# Tuning a nanobody against a putative Se/S carrier protein

The target is a putative Se/S carrier protein-like domain-containing protein from Eubacteriales, possibly represented here by a single domain. Its binding site combines a helix with neighbouring loops and strands.

Target sequence: MIYLSFYTTTHSMQGEAEAKKRGVNAALCPTPRRIGGSCSLSLRFDGPDAESAGRAFFDSMTVPCTLYRMEGEEPERLAHRDA

Starting nanobody: DVQLVESGGGLVQAGGSLRLSCAASGFTVSTSDLYWGRQAPGKGREWVSGISGSDGTTAYASSVKGRFTISRDNAKNTLYLQMNNLKPEDTALYYCVKEDPPEGDDGDYHGAVEYWGQGTQVTVSS

Predicted complex (target, then binder):
Amino acid sequence: MIYLSFYTTTHSMQGEAEAKKRGVNAALCPTPRRIGGSCSLSLRFDGPDAESAGRAFFDSMTVPCTLYRMEGEEPERLAHRDA
Amino acid sequence: DVQLVESGGGLVQAGGSLRLSCAASGFTVSTSDLYWGRQAPGKGREWVSGISGSDGTTAYASSVKGRFTISRDNAKNTLYLQMNNLKPEDTALYYCVKEDPPEGDDGDYHGAVEYWGQGTQVTVSS
Repeated sequence: MIYLSFYTTTHSMQGEAEAKKRGVNAALCPTPRRIGGSCSLSLRFDGPDAESAGRAFFDSMTVPCTLYRMEGEEPERLAHRDA
Repeated sequence: DVQLVESGGGLVQAGGSLRLSCAASGFTVSTSDLYWGRQAPGKGREWVSGISGSDGTTAYASSVKGRFTISRDNAKNTLYLQMNNLKPEDTALYYCVKEDPPEGDDGDYHGAVEYWGQGTQVTVSS
């Protein structure tokens, strides 16, 4: 599963609004427990293109965020942007 | 000092409606990042709905979209959650949260600074 986490729930909300505008298959979800240091709300990218869509979305964001791949309960940080 | 006081909870039958209020002091509701969360007995906290202070963008958890509406009244400095078509799984302690951005950009980021209300109980009977 591919997740994009933000520092605030407001950033996550704005991310969902942008994903809807672009027609990207992403939805707000609770942040997985093993992903620390972020707010309680993240974007989950769904479907067969989830990783490529998540990467493209991350690259277009201008706010602090972190892209993760979750395999089971183990997070792998794919990319990170500082504040 | 920041204070949040929730009210409007209660016992309601499935299919019913409630409107929750979050009276705020120490900050301006219309320009703040705010959200409603809930916690069912024995469960973790769940984000329900939020509203952005910067542009008023609203968002909802998928479990409540189409049934719940977040709003605010700037004259009363109060945040609201209108809950329609309530279901037993909506039973929880509902609380409002003010969210401030984290300080610093040194790479040791911690999550947002959050201020919490005490919560108001919503119980939906079948």

Numbering is sequential along each chain, not by an antibody scheme. Initially, the binder's framework Trp47 rests against target Thr9, Met13, Leu28 and Leu41, while its CDR3 loop meets target Tyr7 through Thr10. All structures and binding changes are computational predictions, unconfirmed by experiment.

Each mutant is made from and compared with the incumbent, the best design so far. Substitutions carry forward only when their mutant replaces it.

## CDR2 and the target helix

Problem: What do S52Y and D55G, both in CDR2, do?

Solution: They are predicted to diminish binding. Binder Ser52 grazes target Thr10, Met13 and Gln14, and binder Asp55 just reaches Gln14. The mutant has no reliable pose; tyrosine may crowd the helix, or glycine may loosen the loop.

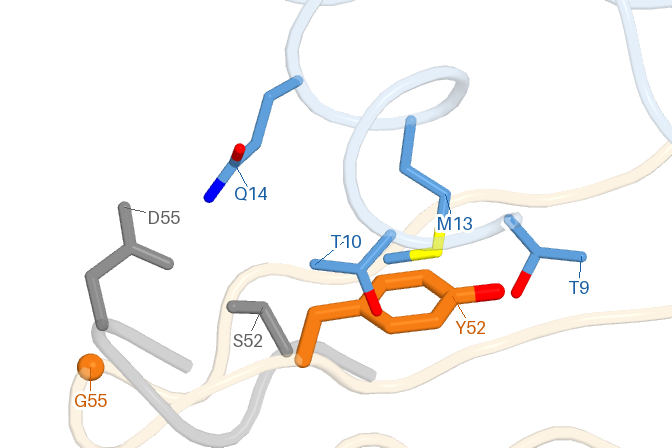
S52Y and D55G overlaid on the earlier pose, with old side chains gray, new orange, and target Thr10, Met13 and Gln14 blue. Throughout, dashed lines are the polar contacts of just the one model drawn; the text follows the consensus of the predictions, so the two can differ.

Problem: How does D33N in CDR1 fare with S52D?

Solution: Predicted binding diminishes. Binder Asp33 originally hydrogen-bonds to target Thr10, but the mutant cannot be placed with confidence. The pair moves a negative charge to position 52, where it may shed water without finding a positive partner.

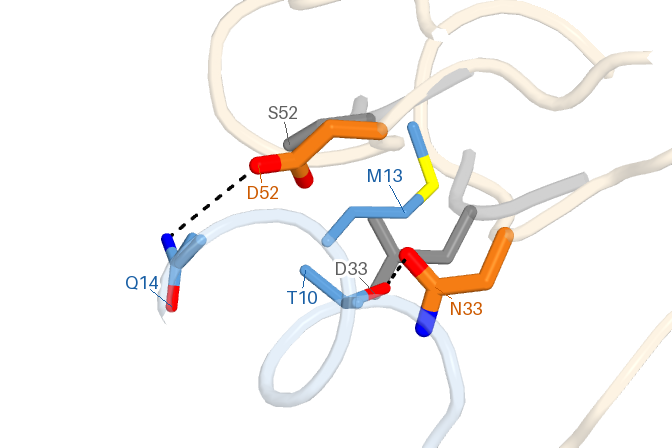
S52D and D33N beside target Thr10, Met13 and Gln14.

Problem: What if S52W accompanies Y109F in CDR3?

Solution: Binding is predicted to diminish sharply, and no dependable complex emerges. Binder Tyr109, which lies against target Tyr7 in the incumbent, loses its hydroxyl. Crowding by tryptophan seems the likelier cause, though neither substitution is isolated.

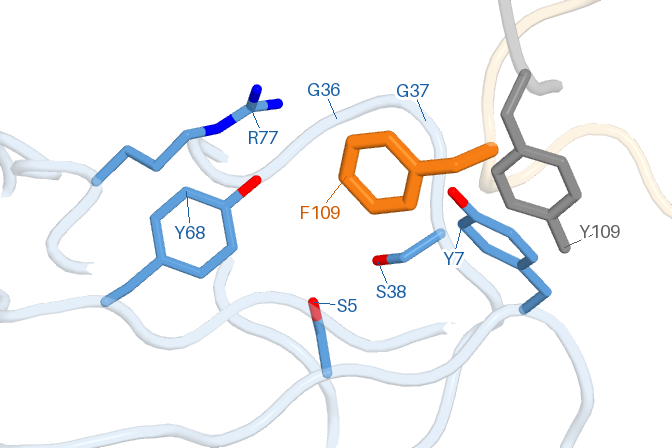
Y109F overlaid on the earlier pose near target Tyr7, Gly37 and Ser38.

## CDR3 and the target loops

Problem: What follows from G111F and A112P in CDR3?

Solution: The pair is predicted to boost binding, and this mutant becomes the incumbent. Binder Gly111 only skims target Tyr7 and Gly37, whereas Phe111 covers Gly37 and Ser38. Binder Pro112 meets target Cys39, giving up alanine's backbone hydrogen bond with Tyr7. Binder His110 gains packing with target Tyr7, while binder Tyr35 leaves target Thr9. Added surface and a stiffer loop may together outweigh the losses.

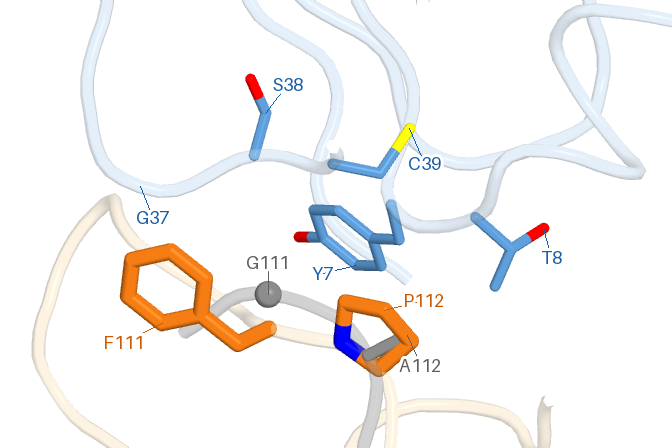
G111F and A112P with target Tyr7, Gly37, Ser38 and Cys39.

Problem: How does CDR3 respond to E99Q with F111T?

Solution: Modelled binding diminishes greatly. In the incumbent, binder Glu99 hydrogen-bonds to the backbones and side chains of target Thr9 and Thr10, while binder Phe111 covers target Gly37 and Ser38. Removing both charge and ring leaves the pose uncertain, perhaps by weakening two patches at once.

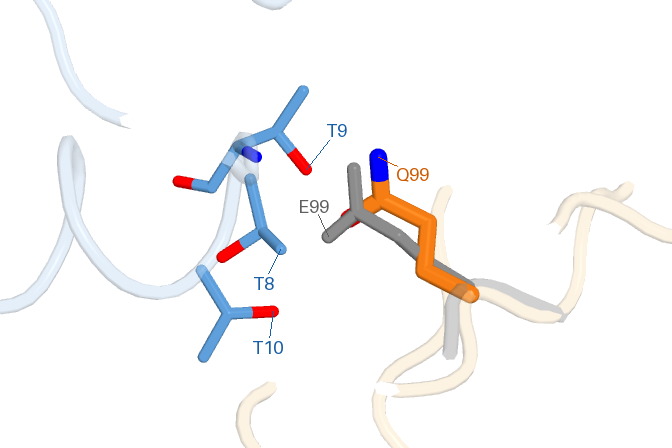
E99Q overlaid on the earlier pose at target Thr8, Thr9 and Thr10.

Problem: What does E99Q do alone?

Solution: It is predicted to diminish binding, though less severely. Binder Gln99 keeps its packing and its bonds to target Thr9 but loses those to Thr10, and binder Phe111 slips off target Ser38. A carboxylate probably suits the exposed backbone NH groups at this helix's start better than a neutral amide. The comparison also suggests that F111T adds harm alongside Gln99.

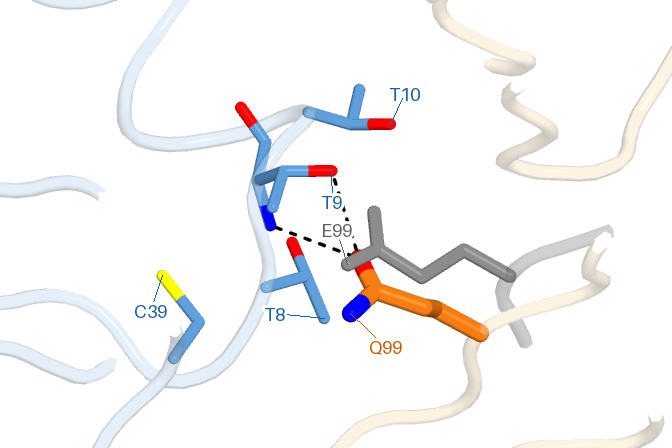
E99Q with target Thr8, Thr9, Thr10 and Cys39.

## The helix face and its borders

Problem: What comes of S52T and A59M in CDR2?

Solution: They are predicted to diminish binding markedly, leaving no trustworthy pose. In the incumbent, binder Ser52 now hydrogen-bonds to target Gln14, and binder Ala59 sits against target Met13. Methionine may not fit where a methyl group already makes contact, although threonine could contribute.

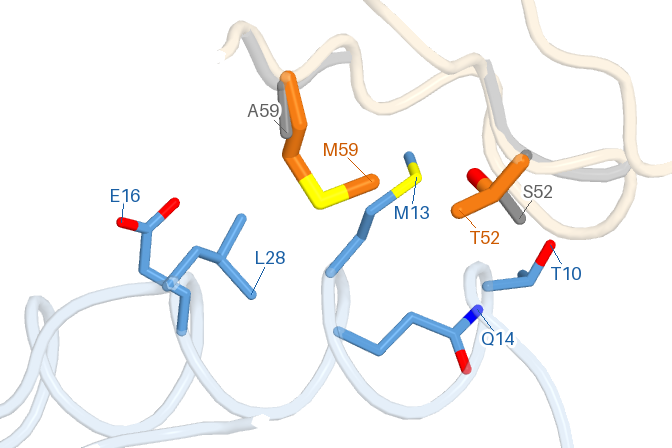
A59M and S52T overlaid on the earlier pose near target Met13, Gln14 and Leu28.

Problem: How do D55L in CDR2 and F111N in CDR3 compare with the incumbent?

Solution: Expected binding diminishes steeply. Binder Asp55 hardly reaches target Gln14, so leucine may be left exposed, while asparagine removes the ring lying over target Gly37 and Ser38. Without a reliable pose, the cause stays open.

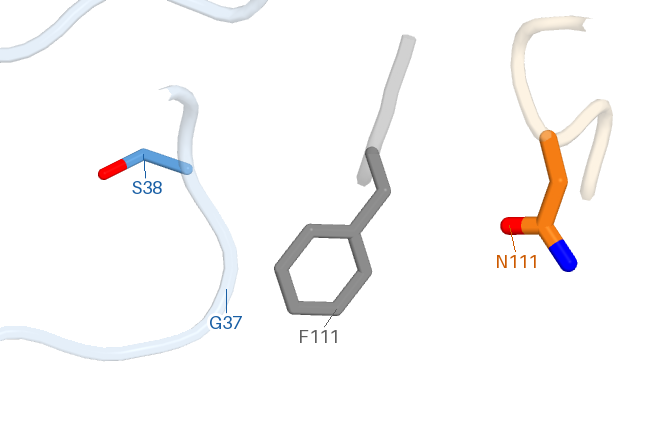
F111N overlaid on the earlier pose beside target Gly37 and Ser38.

Problem: What about S54D in CDR2 with P102L in CDR3?

Solution: This mutant is predicted to diminish binding. Binder Asp54 preserves serine's hydrogen bond to target Gln14, but binder Leu102 loses proline's contact with target Tyr7. Binder Glu99 also releases target Thr10, and binder Phe111 leaves target Ser38. Replacing the rigid proline may unsettle much of CDR3.

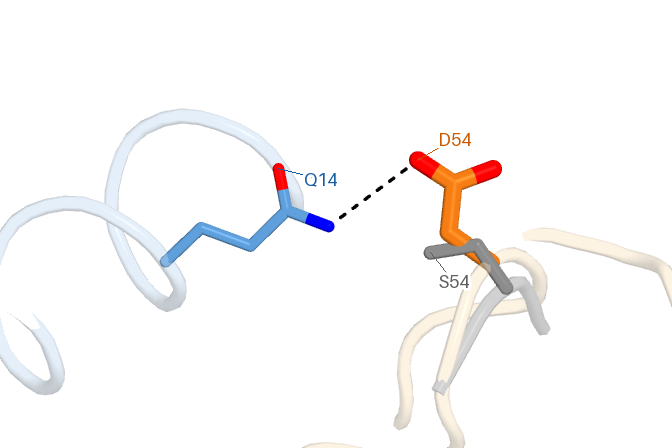
S54D next to target Gln14.

Problem: What happens when T31D in CDR1 joins S52Y?

Solution: Predicted binding is greatly diminished, and the pose is unresolved. Binder Thr31 has no lasting target contact, whereas binder Ser52 bonds to target Gln14. Suspicion again falls on a bulky ring at 52, though it is not tested alone.

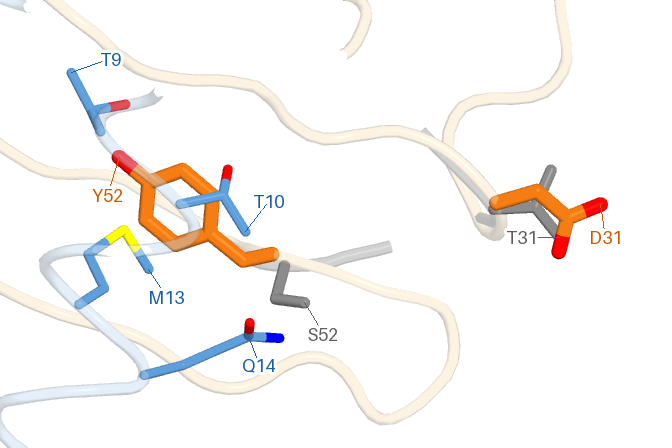
S52Y and T31D overlaid on the earlier pose near target Thr10, Met13 and Gln14.

Problem: What is the effect of T57I in CDR2?

Solution: It is predicted to boost binding and joins the incumbent. Binder Thr57 only brushes target Met13 and Ala17, while Ile57 settles against Ala17. This substitution alone earns the credit, probably because a longer, nonpolar side chain closes a gap over a hydrophobic part of the helix.

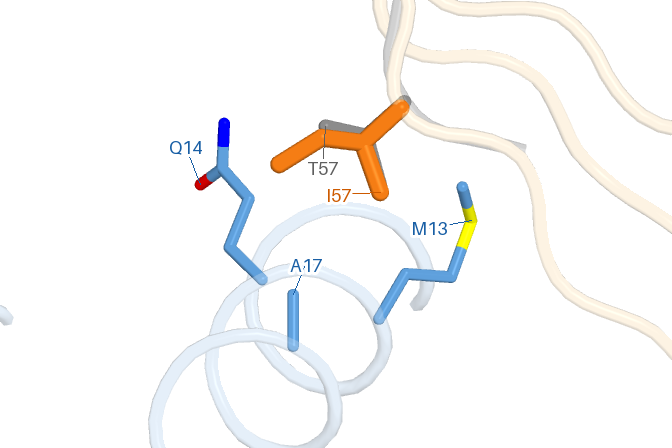
T57I facing target Met13, Gln14 and Ala17.

## Around the start of the helix

Problem: How does S52T behave with H110R in CDR3?

Solution: Predicted binding is essentially unchanged, so the incumbent stays. Binder Thr52 trades serine's bond to target Gln14 for packing against Thr10 and Met13. Binder Arg110 retains little of histidine's contact with target Tyr7, which binder Pro102 also leaves. Meanwhile, binder Asp33 gains a hydrogen bond to target Thr10, and binder Ile57 and Pro112 reach target Gln14 and Thr8, respectively. Gains and losses appear to cancel. Threonine's acceptance here also points toward A59M as the earlier difficulty.

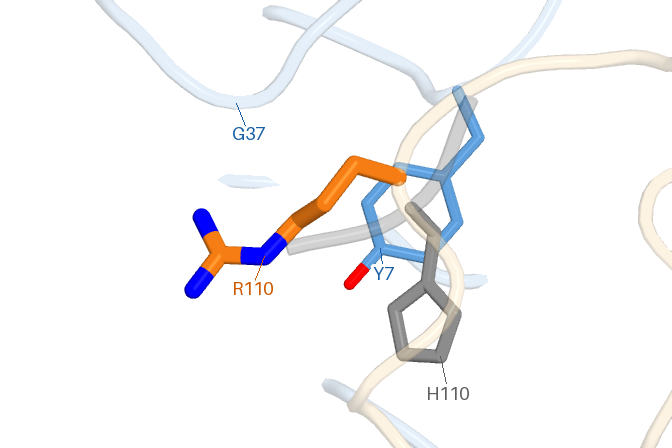
H110R near target Tyr7 and Gly37.

Problem: What do E99R and Y109F do in CDR3?

Solution: They are predicted to diminish binding severely, with no credible pose. Binder Tyr109 now lies against target Gly37, and its hydroxyl may matter. More plausibly, the long, positive arginine cannot replace glutamate as a hydrogen-bond acceptor for target Thr9 and Thr10.

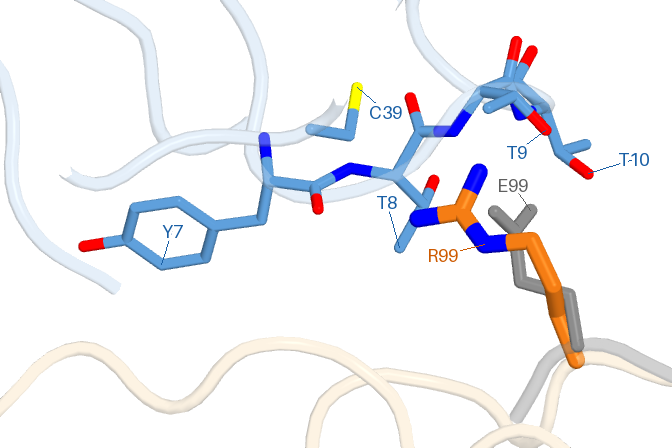
E99R overlaid on the earlier pose at target Thr8, Thr9 and Thr10.

Problem: What results from G50L in CDR2?

Solution: Computed binding diminishes drastically. Binder Gly50 lies just within reach of target Met13, and the mutant finds no convincing placement. Light contact need not mean spare room: leucine may collide with its neighbours or distort the nanobody's backbone.

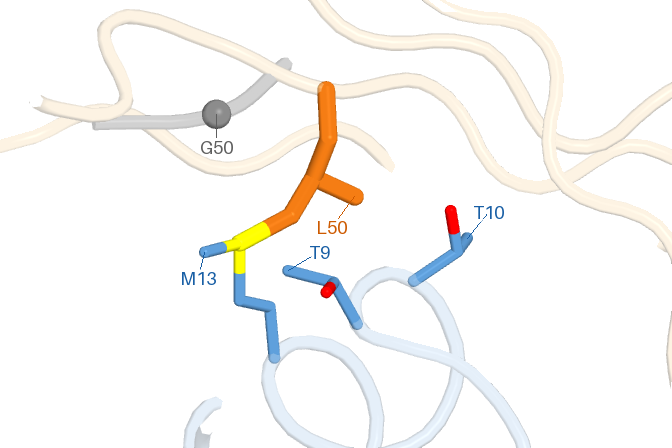
G50L overlaid on the earlier pose near target Thr9, Thr10 and Met13.

Problem: How does D33N in CDR1 combine with F111E in CDR3?

Solution: Predicted binding holds roughly steady, and neither substitution is adopted. Binder Asn33 touches target Thr10 as aspartate does. Binder Glu111 loses the ring's contacts with target Gly37 and Ser38, and binder Ser52 loses its bond to target Gln14. The contacts do not explain why these losses cost so little.

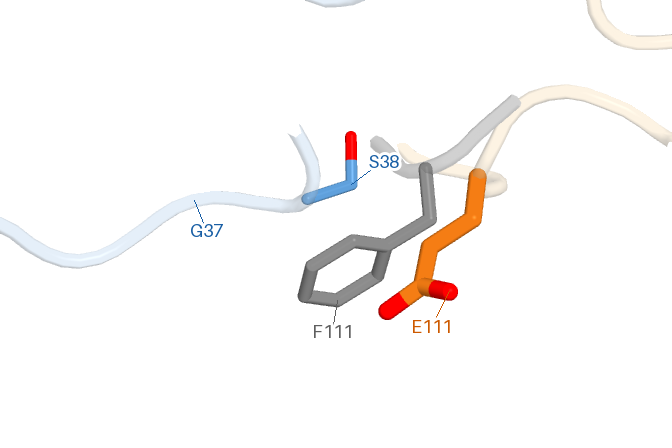
F111E with target Gly37 and Ser38.

Problem: And what if D33N is paired with S52T?

Solution: Together they are predicted to boost binding, making a new incumbent. Binder Asn33 stays against target Thr10, while binder Thr52 exchanges the bond to target Gln14 for contact with Met13. Binder Ile57 reaches target Gln14, and binder His110 meets target Pro64 and hydrogen-bonds to Asp82, although binder Pro102 leaves target Tyr7. Threonine's extra methyl may suit the nonpolar methionine, but neither substitution can claim the gain alone.

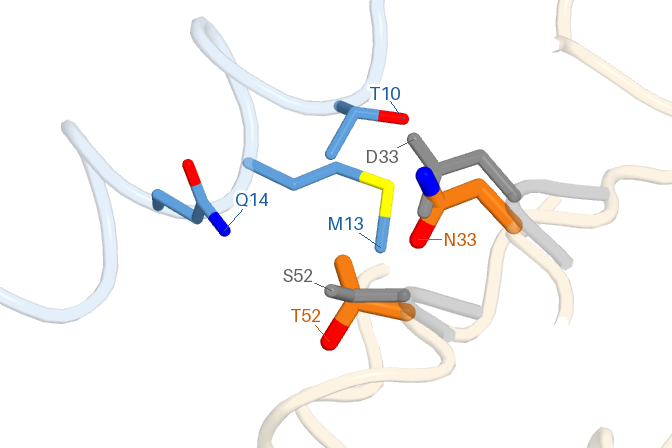
S52T and D33N beside target Thr10, Met13 and Gln14.

## The whole interface

The best design overall carries D33N, S52T, T57I, G111F and A112P. Its interface is confidently modelled, and its predicted binding is far better than the starting nanobody's.

Final sequence: DVQLVESGGGLVQAGGSLRLSCAASGFTVSTSNLYWGRQAPGKGREWVSGITGSDGITAYASSVKGRFTISRDNAKNTLYLQMNNLKPEDTALYYCVKEDPPEGDDGDYHFPVEYWGQGTQVTVSS

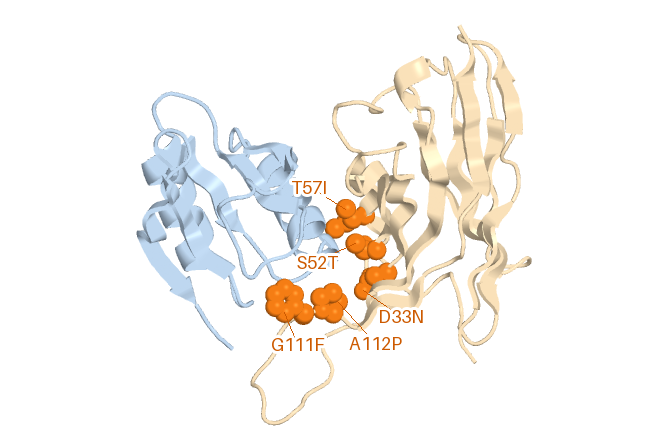
The final complex, with the target pale blue, the binder pale orange and side chains that differ from the start as orange spheres.

The predictions favor glutamate at binder position 99, accepting hydrogen bonds from target Thr9 and Thr10. Along the helix they favor modest, close-fitting side chains: binder Asn33 paired with Thr52 against target Thr10 and Met13, and binder Ile57 against target Ala17. Binder Ala59 and Trp47 also meet target Met13, though the tryptophan is never varied.

At the target's loops, they favor binder Phe111 with Pro112, covering target Tyr7, Thr8, Gly37 and Ser38, while binder His110 reaches target Asp82. The phenyl ring may be dispensable, since F111E is tolerated alongside D33N.

The predictions argue most clearly against neutralizing binder Glu99 or replacing Gly50 with leucine. On the weaker evidence of paired substitutions, they also discourage arginine at binder position 99, aromatic rings or aspartate at 52, methionine at 59, threonine or asparagine at 111, and leucine in place of Pro102.